The binder covers a surface of helices, strands and loops on a putative pre-16S rRNA nuclease from Gammaproteobacteria, where aromatic and aliphatic side chains lie among polar ones.

Target sequence: MVWRGRPLVTEQPATLLAFDYGEASIGVAVGQTLTCTANPLGCVRVKQHRPQWHLIDQFISTWQPDALVVGVPVHMDGSEQPMTHAARRFMKKLEQRFSLPVHASDERLSTREAQSRLEELNRPHDSDDPIAAQIILEGWLANQGSTP

Starting binder, a 71-residue minibinder: HRHLSEEERRRERRERRMEELKAKLKALTEAFAEAMRKTLGNESEEVKETAKELLAAIKQVDKEWEEAAAQ

Binder helix 1 reaches from target Leu34 to Phe59 and Trp63, while helix 2 meets target Pro13, Leu34 and Trp63. All structures and outcomes here are computed predictions, not measurements. Each design replaces binder residues in the best design so far and is compared with it.

## Design 1

Problem: Rate tyrosine in place of Phe32 as a modification to binding.

Solution: Harmful, the prediction says. This helix 1 ring leaves target Thr62 and Trp63 for Asn39 and Leu41, hydrogen-bonding to Pro40's backbone. The added hydroxyl may encourage the accompanying shift in pose.

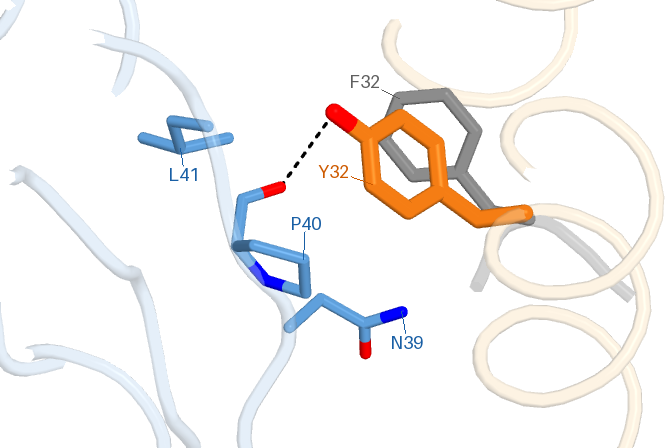
Tyrosine (orange) in place of Phe32 (gray, old binder overlaid on the new pose), with target Asn39, Pro40 and Leu41 (blue). In every panel, a dashed line is a polar contact in that particular model; the text goes by what most predictions agree on, which may be fewer bonds.

## Design 2

Problem: Can tyrosine in place of Leu25 and leucine in place of Met36 be regarded as beneficial?

Solution: No, they are predicted to be detrimental. The pose shifts, and on helix 1, position 25 loses target Leu34 while position 36 loses target Thr62 and Trp63.

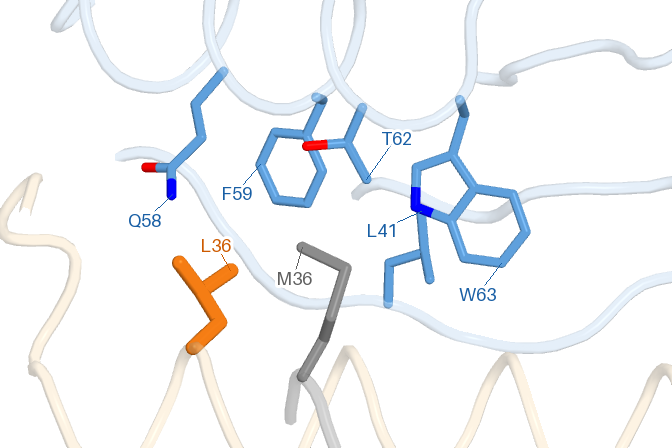
Leucine in place of Met36, with target Phe59, Thr62 and Trp63.

## Design 3

Problem: Assess whether valine in place of Met36 and phenylalanine in place of Trp65 gain or lose affinity.

Solution: A large loss is expected. Met36 originally meets target Phe59, Thr62 and Trp63, and Trp65 meets target Pro13 and Leu34. The variant cannot be placed reliably, so contacts offer no explanation.

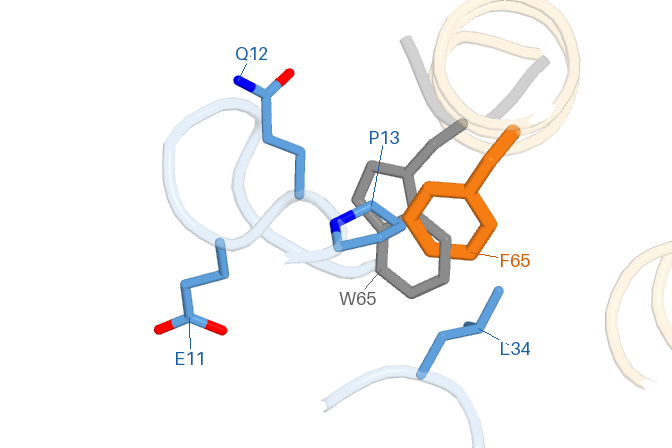
Phenylalanine in place of Trp65, with target Pro13 and Leu34.

## Design 4

Problem: Is binding lower or higher with aspartate in place of Lys26?

Solution: Lower, as modelled. This helix 1 position trades packing against target Thr37 for a hydrogen bond, which may not repay stripping water from a carboxylate.

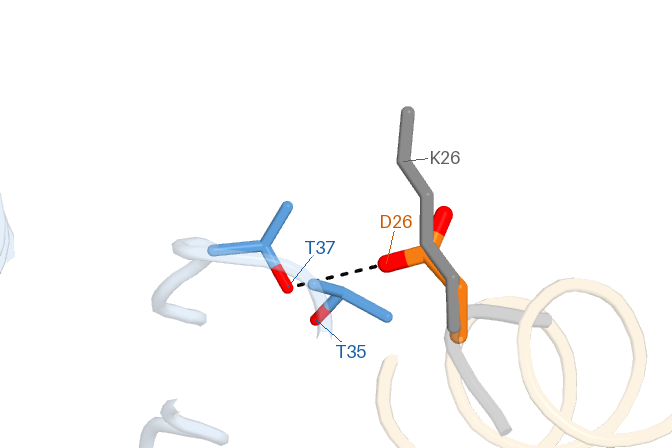
Aspartate in place of Lys26, with target Thr35 and Thr37.

## Design 5

Problem: Does binding get worse or better with glutamine in place of Ala33 and leucine in place of Ile58?

Solution: Worse, by prediction. The binder sits differently, and position 33 on helix 1 abandons target Trp63 to hydrogen-bond with Thr37 and Asn39. Position 58 on helix 2 remains peripheral.

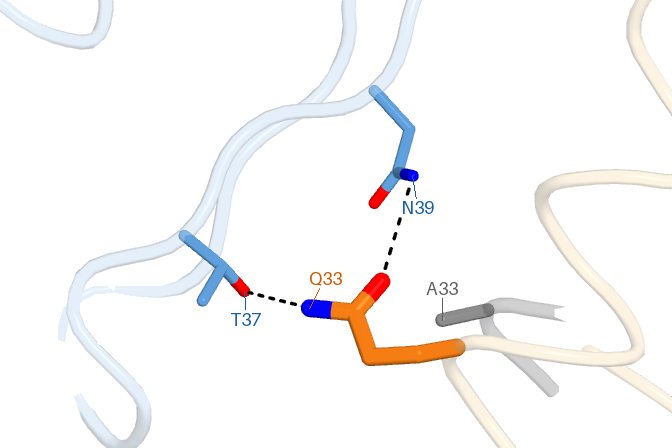
Glutamine in place of Ala33, old binder overlaid, with target Thr37 and Asn39.

## Design 6

Problem: Rate tyrosine in place of Lys22 and phenylalanine in place of Met36.

Solution: Harmful, as computed. On helix 1, Tyr22 adds target Trp3, Arg6 and Thr35, and Phe36 adds target Leu41. However, binder Thr29 loses target Trp63 and binder Trp65 loses target Leu34, suggesting that bulk disturbs existing packing.

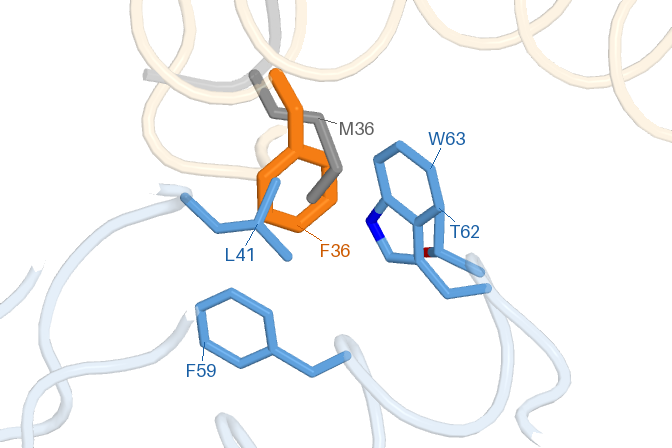
Phenylalanine in place of Met36, with target Leu41, Phe59 and Trp63.

## Design 7

Problem: Can methionine in place of Lys22 and isoleucine in place of Gly41 be considered beneficial?

Solution: No, predicted binding suffers. Met22 adds target Thr35 and loop residue Ile41 reaches target Phe59, but binder Leu25 and Ala33 lose target Leu34 and Trp63, respectively.

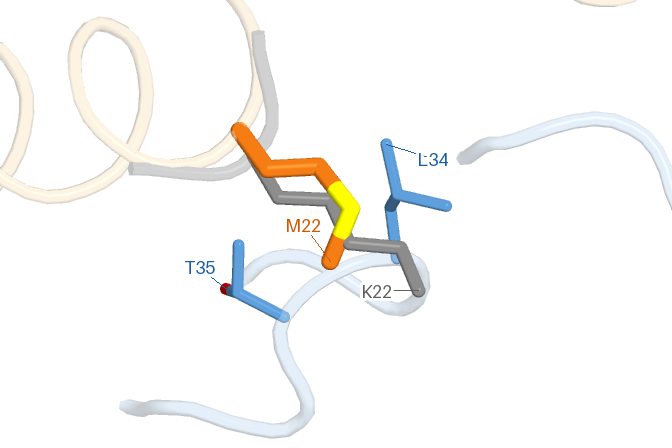
Methionine in place of Lys22, with target Leu34 and Thr35.

## Design 8

Problem: Assess how aspartate in place of Phe32 and phenylalanine in place of Met36 affect affinity.

Solution: Expect a large loss. Both original residues rest against target Thr62 and Trp63, and no dependable pose emerges afterward. Burying a charge beside that tryptophan is plausibly costly, though aspartate is never tried alone.

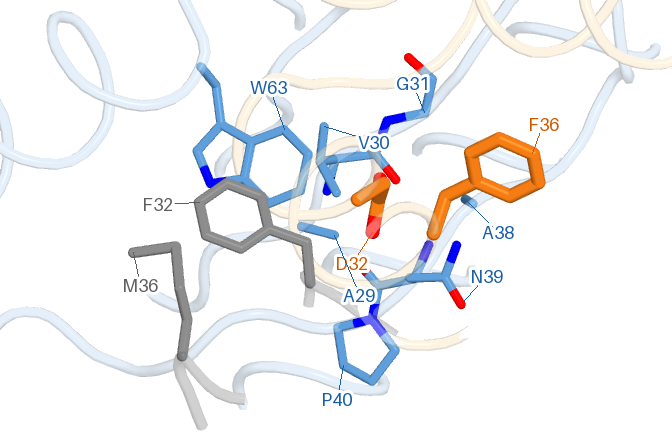
Aspartate and phenylalanine in place of Phe32 and Met36, overlaid on the earlier pose, with target Val30, Asn39 and Trp63.

## Design 9

Problem: Is binding lower or higher with aspartate in place of Asn42 and arginine in place of Ala51?

Solution: Much higher, by prediction, and both carry forward. Where alanine has no lasting contact, the long arginine reaches from helix 2 to target Thr62, hydrogen-bonding to its backbone and Ser61's. Loop position 42 shows no lasting contact either way, although its contribution cannot be excluded.

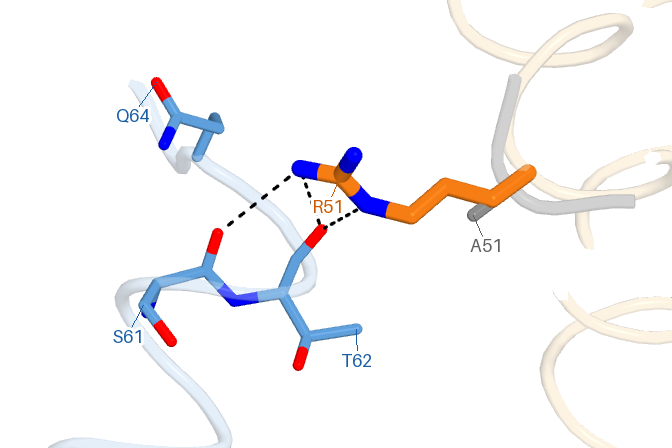
Arginine in place of Ala51, with target Ser61, Thr62 and Gln64.

## Design 10

Problem: Does binding get worse or better with leucine in place of Phe32?

Solution: Better, as modelled, and leucine is kept. It retains target Trp63 while releasing Thr62. A smaller nonpolar side chain may fit more comfortably here.

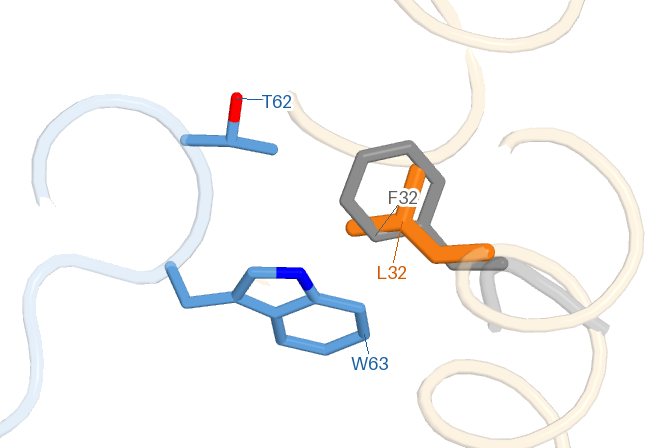
Leucine in place of Phe32, with target Thr62 and Trp63.

## Design 11

Problem: Rate histidine in place of Asp62 and phenylalanine in place of Trp65.

Solution: Beneficial, the prediction says, so both helix 2 replacements stay. Asp62 only grazes target Pro13, whereas in the shifted pose His62 packs against target Ala14 and Leu34 and hydrogen-bonds to Gln32. Phe65 keeps only target Leu34. Histidine's polar ring may suit this mixed patch, but the credit belongs to the pair.

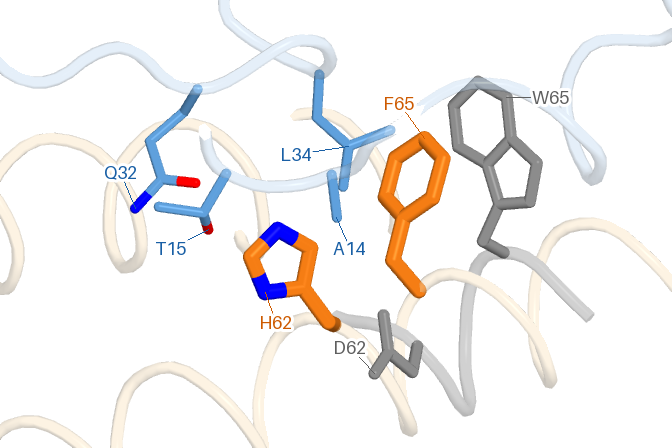
Histidine and phenylalanine in place of Asp62 and Trp65, old binder overlaid, with target Ala14, Gln32 and Leu34.

## Design 12

Problem: Can serine in place of Lys26 be regarded as beneficial?

Solution: No, it is predicted to be inconsequential and is not kept. Lysine now only brushes target Thr35, and serine is similarly marginal.

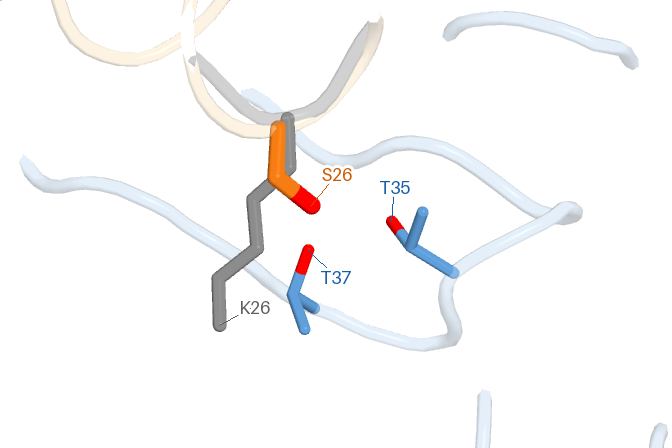
Serine in place of Lys26, with target Thr35 and Thr37.

## Design 13

Problem: Assess whether isoleucine in place of Ala33 gains or loses affinity.

Solution: A loss is expected. Isoleucine keeps target Trp63 and adds Val30, Asn39 and Leu41. Yet binder Arg37 loses target Leu41, and a backbone hydrogen bond now linking binder Asp42 to target Gln58 breaks, suggesting crowding.

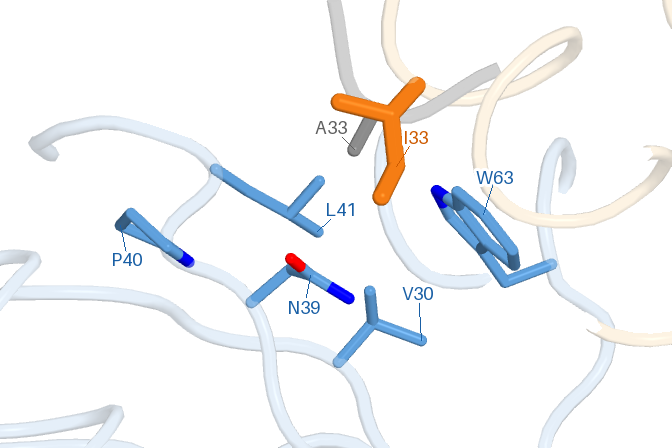
Isoleucine in place of Ala33, with target Val30, Leu41 and Trp63.

## Design 14

Problem: Is binding lower or higher with serine in place of Leu25 and arginine in place of Lys59?

Solution: Essentially the same, as computed, so neither stays. Serine largely gives up target Gln32, Leu34 and Thr35, while Arg59 on helix 2 gains hydrogen bonds to target Gln64. The effects may cancel.

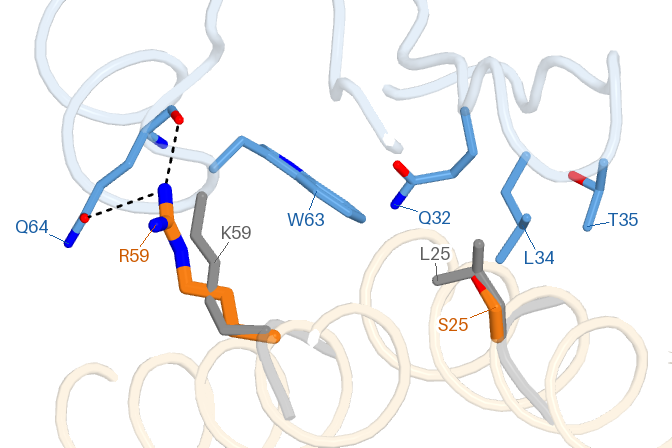
Serine and arginine in place of Leu25 and Lys59, with target Leu34 and Gln64.

## Design 15

Problem: Does binding get worse or better with glutamine in place of Lys22 and serine in place of Glu43?

Solution: Neither, by prediction, and both are dropped. Position 22 exchanges target Thr35 for Leu34, hydrogen-bonding to its backbone. Loop position 43 loses only a glancing contact with target Gln58.

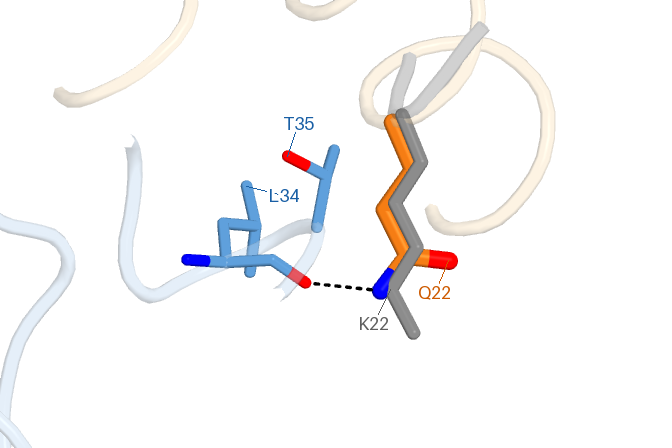
Glutamine in place of Lys22, with target Leu34 and Thr35.

## Design 16

Problem: Rate aspartate in place of Glu30 and glutamate in place of Leu55.

Solution: Harmful, as modelled. The pose shifts and Asp30 on helix 1 gains a hydrogen bond to target Asn39, but position 55 on helix 2 loses target Trp63 and Gln64. A carboxylate probably substitutes poorly for leucine's nonpolar surface.

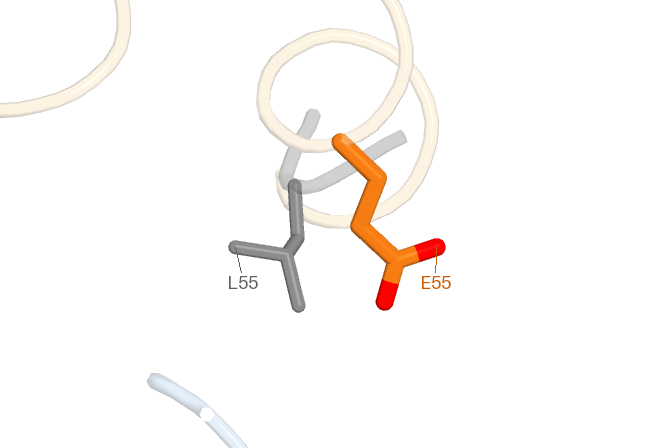
Glutamate in place of binder Leu55, with the old binder overlaid.

## Design 17

Problem: Can glutamate in place of Leu25 and histidine in place of Glu43 be considered beneficial?

Solution: No, predicted binding holds about level, and neither is kept. Glu25 preserves packing against target Gln32 and Leu34 and hydrogen-bonds to Thr35, while His43 merely skims the target.

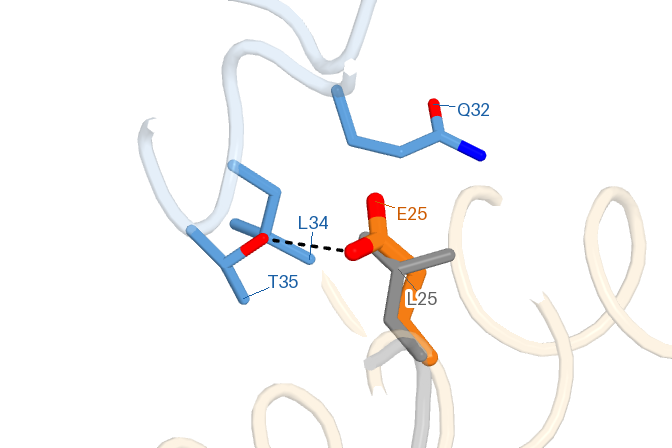
Glutamate in place of Leu25, with target Gln32, Leu34 and Thr35.

## What the target wants

Design 11 is the overall best, predicted to bind far better than the start: HRHLSEEERRRERRERRMEELKAKLKALTEALAEAMRKTLGDESEEVKETRKELLAAIKQVHKEFEEAAAQ

It carries Leu32, Asp42, Arg51, His62 and Phe65.

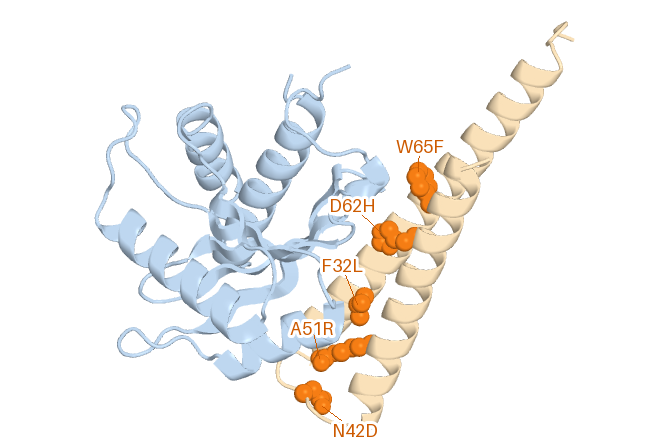
The final complex, target pale blue and binder pale orange, with replaced side chains as orange spheres.

Around target Phe59, Thr62 and Trp63, the predictions favor nonpolar binder residues: leucine at 32, 40 and 55, small Ala33 and flexible Met36. Polar links surround them, from binder Thr29 to target Gln32, binder Arg37 to the backbone of target Pro40, and the binder's Gly41 and Asp42 backbone to target Gln58.

They also favor two pairs whose members are never tried alone: long Arg51 against target Thr62 together with Asp42, and the rings of His62 and Phe65 against target Leu34. Binder positions 22, 25, 26 and 43 appear to tolerate some polar replacements.

The predictions discourage tyrosine at binder position 32, aspartate at 26 and bulk at 33. Less certainly, since the evidence comes from paired replacements, they discourage negative charge at 32 or 55 and replacing Met36. Extra contacts appear to be a poor trade when they disrupt packing around target Trp63.